# Redesigning a nanobody against a helix-turn-helix protein

The target is a helix-turn-helix protein from Pseudomonadota: MEITWADRIKALEQRGWSLTEIGRAIGKSPQTVSDIKQGRTKEPGGMAAVQLHHLYATGAKPAGAAA

The starting nanobody, numbered sequentially along its chain, is: EVQLVESGGGLVQAGGSLRLFCAASGFTVGIHLDAWLRQAPGKRREWVADITEDGRAVYADSVKDRFTISRDNAKNTVSLQMNSLKPEDTAIYFCARIVIPDDYLLRLRAPFGEYWGQGTQVTVSS

The two are predicted to dock like this:
Amino acid sequence: MEITWADRIKALEQRGWSLTEIGRAIGKSPQTVSDIKQGRTKEPGGMAAVQLHHLYATGAKPAGAAA
Amino acid sequence: EVQLVESGGGLVQAGGSLRLFCAASGFTVGIHLDAWLRQAPGKRREWVADITEDGRAVYADSVKDRFTISRDNAKNTVSLQMNSLKPEDTAIYFCARIVIPDDYLLRLRAPFGEYWGQGTQVTVSS
Repeated sequence: MEITWADRIKALEQRGWSLTEIGRAIGKSPQTVSDIKQGRTKEPGGMAAVQLHHLYATGAKPAGAAA
Repeated sequence: EVQLVESGGGLVQAGGSLRLFCAASGFTVGIHLDAWLRQAPGKRREWVADITEDGRAVYADSVKDRFTISRDNAKNTVSLQMNSLKPEDTAIYFCARIVIPDDYLLRLRAPFGEYWGQGTQVTVSS
């Protein structure tokens, strides 16, 4: 049982992140982020997974938003 | 090391309310985020809401304005207040704690930073 990478992306969107902003933060294209969200790609590669998990677990806000 | 136990599930009429609780025991090192997810029969598990340690909450669109996640850090509990319940809210509800330990690399290789409760059944009758 685990929270999926798609769920992490959905939660970030609710915190104000766009797919483009998520991609910039984890070093992936917006299309790759969309593929993960839709379940077409099961998980991001290595460091992108670490970065995505960190963004999610800290409840980070996108750049340019108030802290 | 962290144990989560859900409670508060049951049978309720449509339009009714129910409050779920998630009691955490053990210790958490580092930053954590607590979440509620649900799974209806024959469906994939759905993310419902999460809340940061400092109380910043977000919700799935399907439950926004009806559900409220909150935390009581003194009691080490997280709760989910569910109002205006609908039959489609029927599911097993799970709480989870997502942790970032100090060793960044360990998170890449194992799901040891995710802790789950056993689930509590919520049934909403029409």

All structures and outcomes here come from predicted complexes and the scoring of their interfaces, not from measurement.

## CDR1 and CDR3 around target Tyr56

Round 1 applies L33I+V99L+A110G to the starting design, our first template, and the result is inferior by the score. Binder Ile33 lies against target Tyr56 and Ala57, as leucine does, while the backbone of binder Leu99 gains a hydrogen bond to target His53. Binder Gly110 only grazes target Glu2. These contacts do not explain the decline.

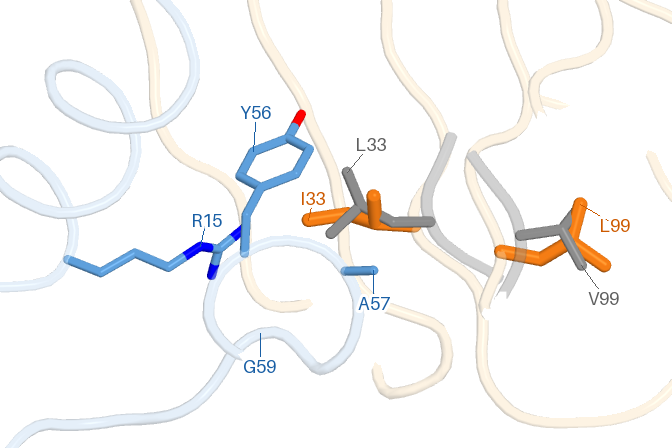
L33I and V99L are shown with target Arg15, Tyr56, Ala57 and Gly59, with old side chains gray, new ones orange and target residues blue. The close-ups each come from a single predicted structure, whose polar contacts are dashed; only those that persist from model to model count as bonds in the text.

Round 2, L33E+I98L+L108Y, is far inferior by the score, and the binder cannot be placed reliably. Glutamate puts a charge where binder Leu33 covers target Tyr56 and Ala57. Burying a carboxylate costs it its surrounding water, which makes L33E a plausible cause, though not an isolated one.

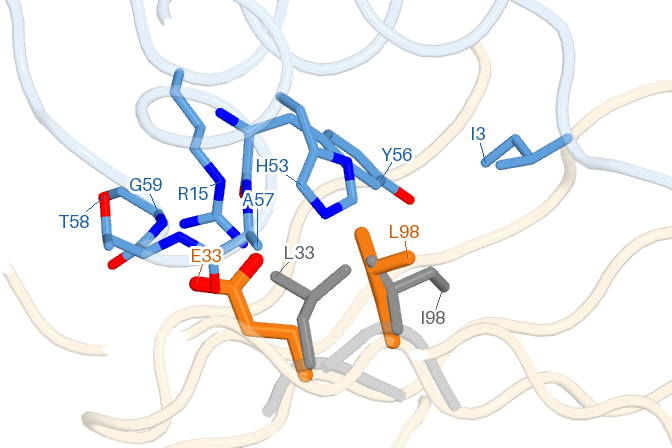
I98L and L33E are laid onto the template's pose near target Ile3, His53, Tyr56 and Ala57.

In round 3, I98L+R107K proves inferior by the score. Binder Leu98 keeps the contact with target Tyr56 and adds target Ile3 and His53, while binder Lys107 loses arginine's faint touch on target His54. Reaching more residues need not mean fitting better.

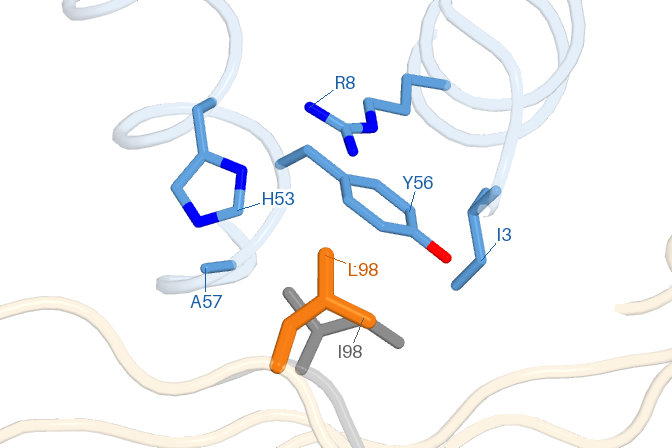
I98L is shown among target Ile3, His53, Tyr56 and Ala57.

## CDR2 beside target Gln14 and Arg15

Round 4 tries R56H+Y59L+Y104N, which is far inferior by the score and yields no trustworthy complex. In the template, binder Arg56 hydrogen-bonds through its backbone to target Arg15 and also bonds to the backbone of target Gly59. The shorter histidine may not sustain that arrangement. The other two positions have little or no contact to lose.

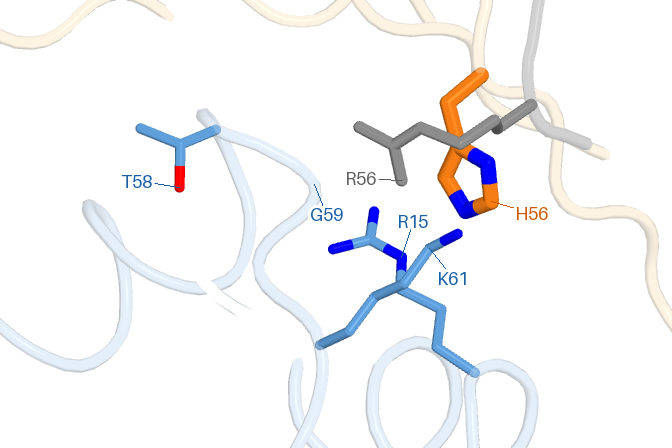
R56H appears with target Arg15, Thr58, Gly59 and Lys61.

With V58A+Y104F, round 5 is far superior by the score and becomes the template. Binder Val58 rests on target Gln14 and Arg15, whereas Ala58 rests on target Ala11 and Gln14. Binder Trp47 gains target Ile3, binder Thr52 gains target Arg15 and Gly59, and the framework's contacts with target Gln14 disappear. The smaller side chain may let the nanobody settle differently against the helix. Binder Phe104 makes no consistent contact here, so its share is unclear.

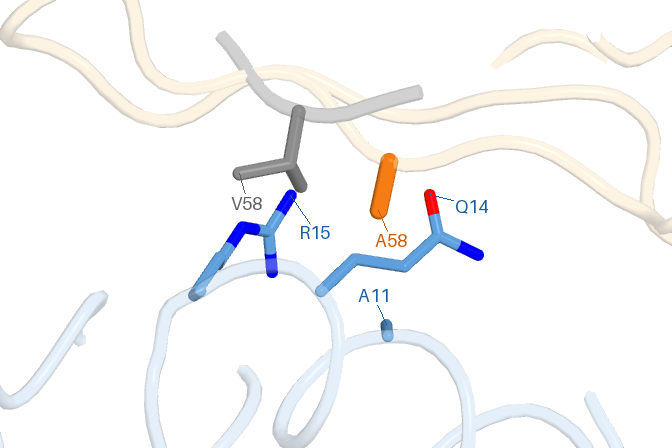
V58A faces target Ala11, Gln14 and Arg15.

## The loops along target Val50 to Lys61

Round 6, A35F+T52L+I100Y, comes out far inferior by the score. Binder Phe35 presses on target Ile3, binder Leu52 keeps threonine's partners, and binder Tyr100 adds a hydrogen bond to target His53. However, binder Asp54 loses its salt bridge to target Lys61, and binder Arg56 its backbone bond to target Arg15. The added bulk may push CDR2 out of position.

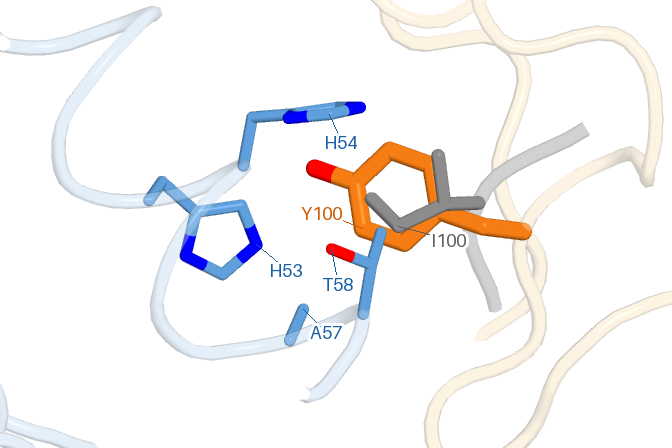
I100Y is drawn beside target His53, His54, Ala57 and Thr58.

Round 7 brings A35D+D54S+R56L, also far inferior by the score. No dependable pose emerges, so we must reason from the template. Serine cannot replace binder Asp54 in its salt bridge with target Lys61, leucine lacks the hydrogen-bonding side chain of binder Arg56, and binder Asp35 would put a charge near nonpolar target Ile3.

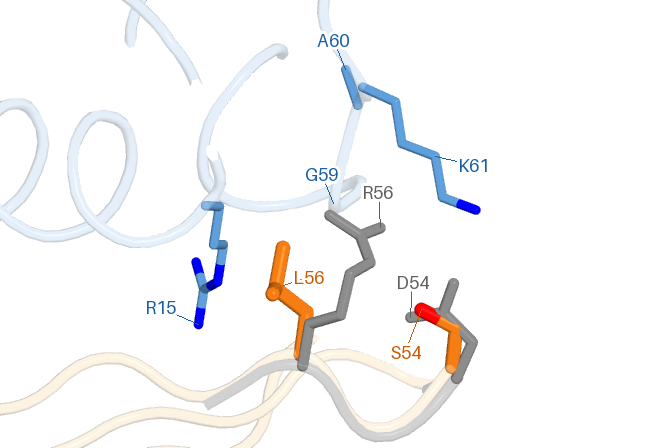
R56L and D54S are overlaid on the template's pose with target Arg15, Gly59, Ala60 and Lys61.

In round 8, Y59L+I100V+R107F is superior by the score, and all three substitutions join the template. Where binder Arg107 meets only target His54, Phe107 spreads across target Val50, His53 and His54. The backbones of binder Pro101 and Asp102 now hydrogen-bond to target His54, and binder Phe104 reaches target Val50. Binder Leu59 and Val100 keep their predecessors' contacts. An uncharged ring probably suits this patch of valine and histidines, although the gain belongs to the trio.

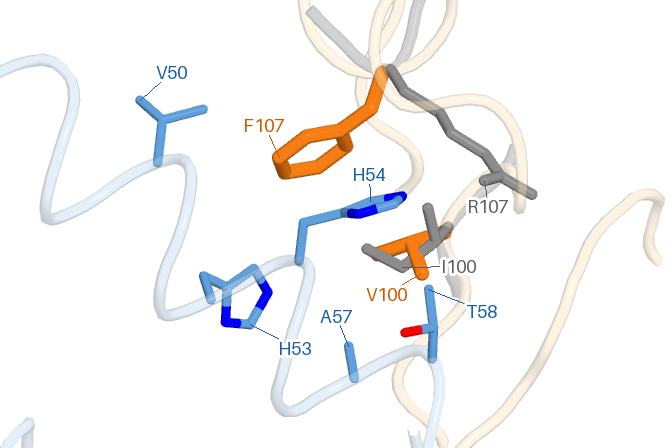
I100V and R107F are shown with target Val50, His53, His54, Ala57 and Thr58.

## Packing against the target's helices

Round 9 tests I31L+A58S and is inferior by the score. Binder Leu31 stays on target Thr58. Binder Ser58 keeps alanine's packing and adds hydrogen bonds to target Arg15 and the backbone of target Ala11, yet binder Asp50 and Arg56 lose their backbone bonds to that arginine. The new hydroxyl may compete with an existing network.

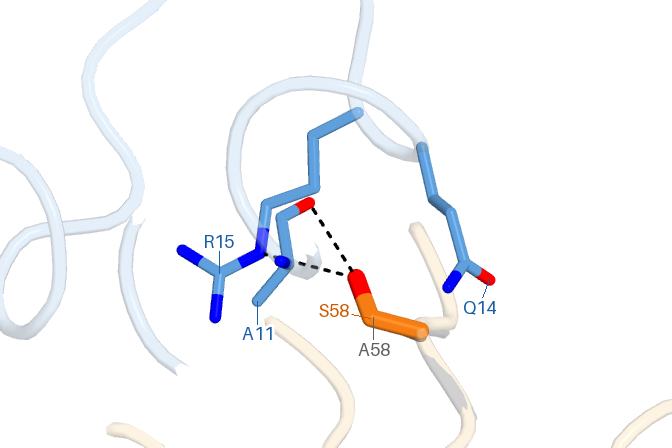
A58S sits beside target Ala11, Gln14 and Arg15.

For round 10, I31N+T52A+F104Y gives a design far inferior by the score. Binder Asn31 still meets target Thr58, but binder Ala52 loses target Arg15, as do the backbones of binder Asp50 and Arg56. The template's Phe104 covers target Met47, Val50, Gln51 and His54, while tyrosine retains only the first two. Lost packing in either loop could contribute.

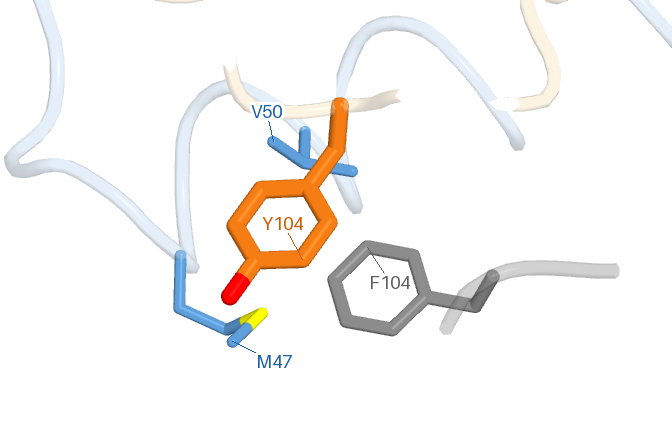
F104Y is shown near target Met47 and Val50, with the old binder laid onto the new pose.

Round 11, L33M+I98Q+D102V, is about level by the score, so the template stays. Binder Met33 keeps leucine's partners and adds target Arg15, and binder Gln98 turns glancing contacts into a hydrogen bond with target His53. Binder Val102 preserves the bond to target His54, which uses the binder's backbone and so can survive a change of side chain.

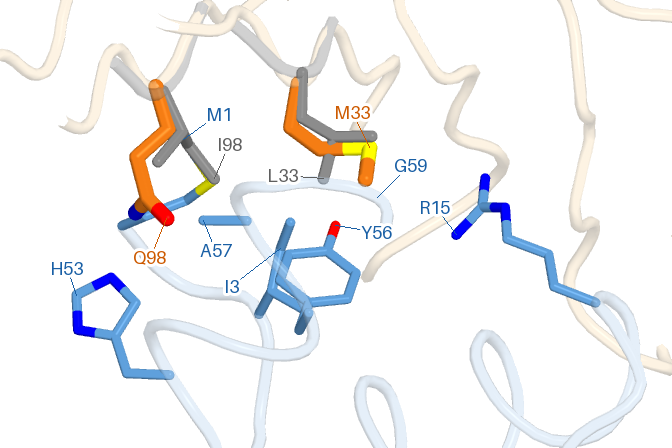
L33M and I98Q appear among target Ile3, Arg15, His53, Tyr56 and Ala57.

D54E+A58H makes round 12 far inferior by the score, with the binder's placement uncertain. Binder Asp54 only brushes target Lys61 in this template, whereas binder Ala58 sits directly against target Ala11 and Gln14. Crowding by the histidine ring seems the likelier explanation.

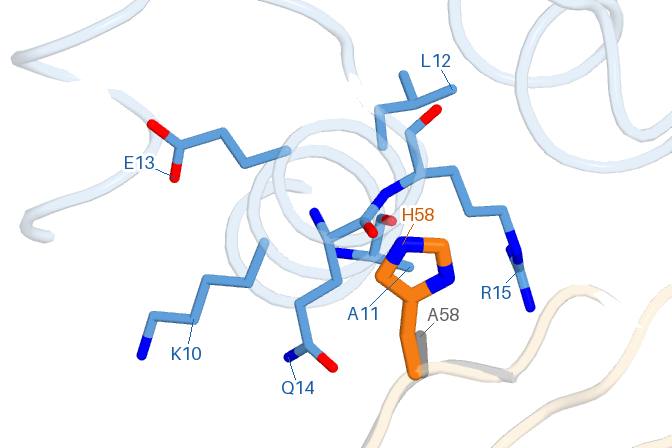
A58H is laid onto the template's pose beside target Lys10 through Arg15.

Round 13 restores two starting residues with A58V+F104Y and is far inferior by the score. Binder Val58 returns to target Gln14 and Arg15, framework contacts with target Gln14 reappear, and binder Asp50 loses its backbone bond to target Arg15. Of phenylalanine's partners, binder Tyr104 keeps only target His54. This mirrors round 5, again without separating the two substitutions.

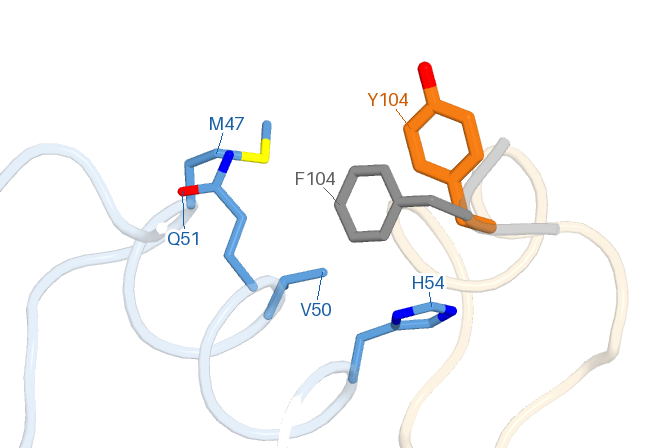
F104Y is drawn with target Met47, Val50, Gln51 and His54.

## Target Arg15 and the patch around target His54

Round 14, D50V+R56V, is far inferior by the score and gives no credible pose. The template's Asp50 forms a salt bridge with target Arg15 and a hydrogen bond with target Tyr56. Valine's side chain can make neither, nor can it match the reach of binder Arg56, so the pair probably dismantles this polar cluster.

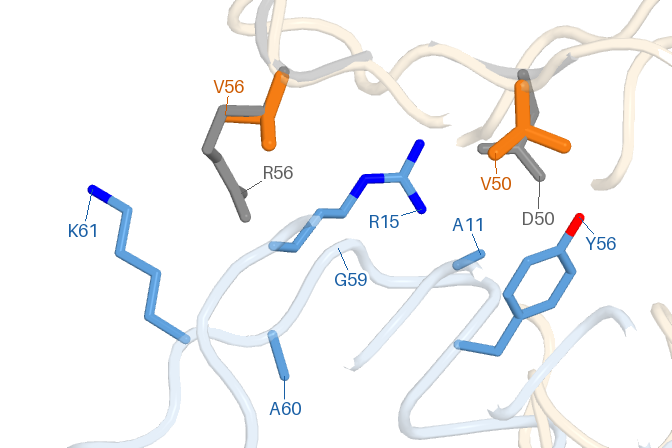
R56V and D50V are overlaid on the template's pose near target Arg15, Tyr56, Gly59 and Lys61.

In round 15, L33V+L59Y+F104Y is likewise far inferior by the score. Binder Val33 holds on to target Tyr56 and Ala57, and binder Tyr59 keeps the backbone bond to target Gln14. Binder Tyr104 loses target Met47 and Gln51, perhaps because its hydroxyl fits poorly on this partly nonpolar surface. The CDR2 backbone bonds to target Arg15 also vanish.

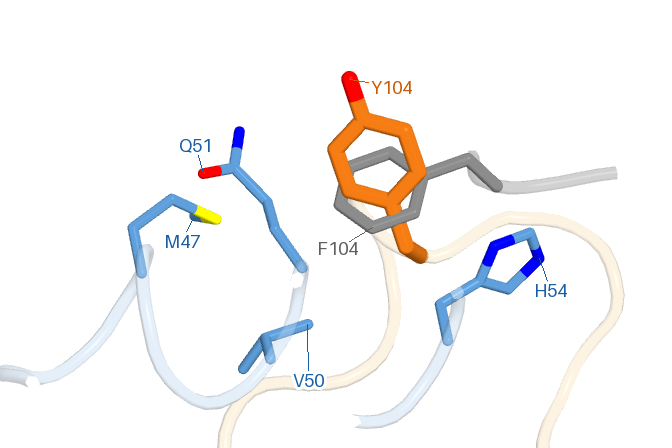
Target Met47, Val50, Gln51 and His54 are shown around F104Y.

Round 16 combines R56S+L59Y+F104Y, which is inferior by the score. Binder Ser56 leans on target Arg15 but lacks arginine's hydrogen bonds and its contact with target Lys61. Binder Tyr59 still bonds to target Gln14, and binder Tyr104 meets only target His54. The contacts do not show why this decline is smaller than that of round 15.

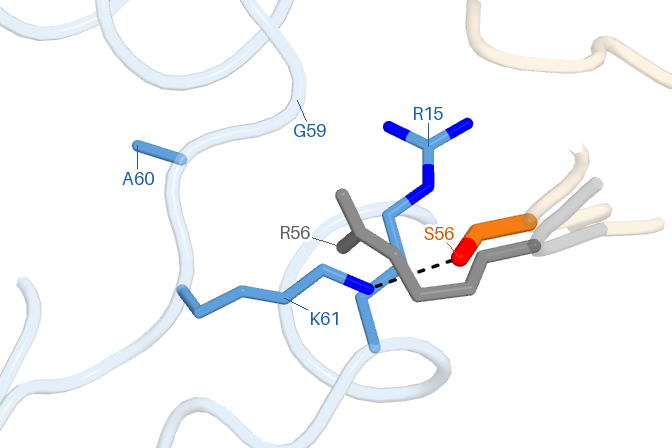
R56S is shown with target Arg15, Gly59, Ala60 and Lys61.

With H32Y+R56S, round 17 is inferior by the score. Binder Tyr32 merely skims target Ala57, as histidine does. Binder Ser56 keeps the backbone bond to target Arg15 this time but again misses target Gly59 and Lys61, suggesting that arginine's reach matters. Binder Asp50 and Asp102 also lose their backbone bonds to the target.

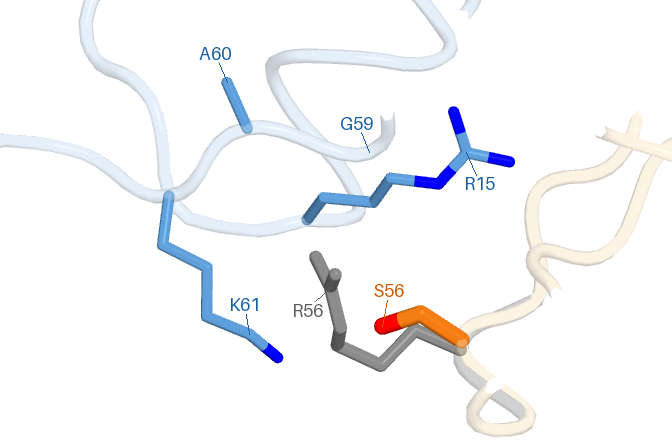
Target Arg15, Gly59, Ala60 and Lys61 are drawn near R56S.

Round 18, R56K+F104Y, is far inferior by the score. Binder Lys56 keeps a positive charge near target Lys61 but makes none of arginine's hydrogen bonds, which may leave the repulsion uncompensated. Binder Tyr104 hardly reaches target Gln51 and His54, and the CDR3 backbone bonds to that histidine are lost.

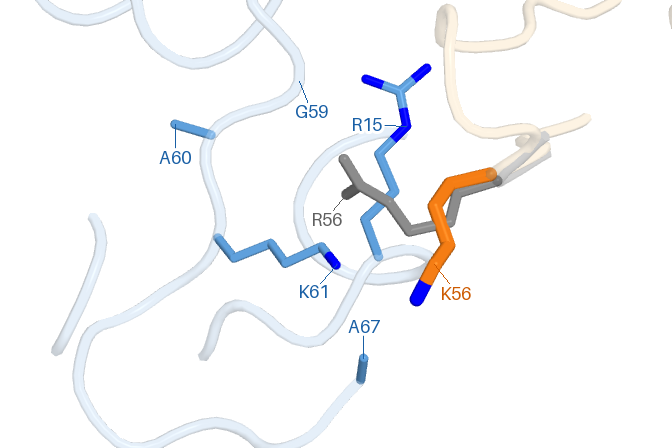
R56K appears with target Arg15, Gly59, Ala60 and Lys61.

## The whole interface

The best design is the template from round 8, which carries V58A+Y59L+I100V+Y104F+R107F. It is far superior to the start by the score, and its interface is predicted with confidence.

Its sequence is: EVQLVESGGGLVQAGGSLRLFCAASGFTVGIHLDAWLRQAPGKRREWVADITEDGRAALADSVKDRFTISRDNAKNTVSLQMNSLKPEDTAIYFCARIVVPDDFLLFLRAPFGEYWGQGTQVTVSS

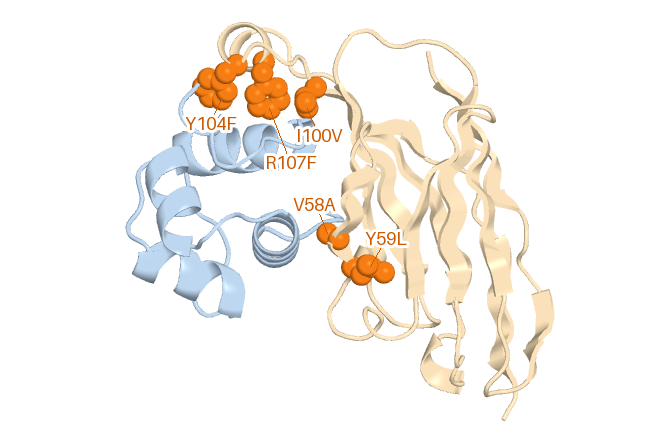
The final complex shows the target in pale blue and the binder in pale orange, with side chains that differ from the start as orange spheres.

Because every round changes several residues, preferences at single positions remain inferences. In CDR2, the predictions favor a very small, nonpolar residue at binder position 58, against target Ala11 and Gln14. They also favor an acidic Asp50 on the binder to engage target Arg15 and Tyr56, and a long, hydrogen-bonding Arg56 on the binder to reach the backbone of target Gly59.

In CDR3, they favor phenylalanines at binder positions 104 and 107, covering the target helix from Met47 to His54 while the loop's backbone bonds to that histidine. The best design also keeps aliphatic residues at binder positions 31, 33 and 100 over target Tyr56 to Thr58, and framework Trp47 against target Ile3, Asp7 and Ala11.

The predictions disfavor binders with a larger or polar residue at 58, tyrosine at 104, a replacement for Arg56, or new acids at 33 or 35. Extra contacts are not expected to strengthen binding when they come at the cost of the backbone hydrogen bonds to target Arg15.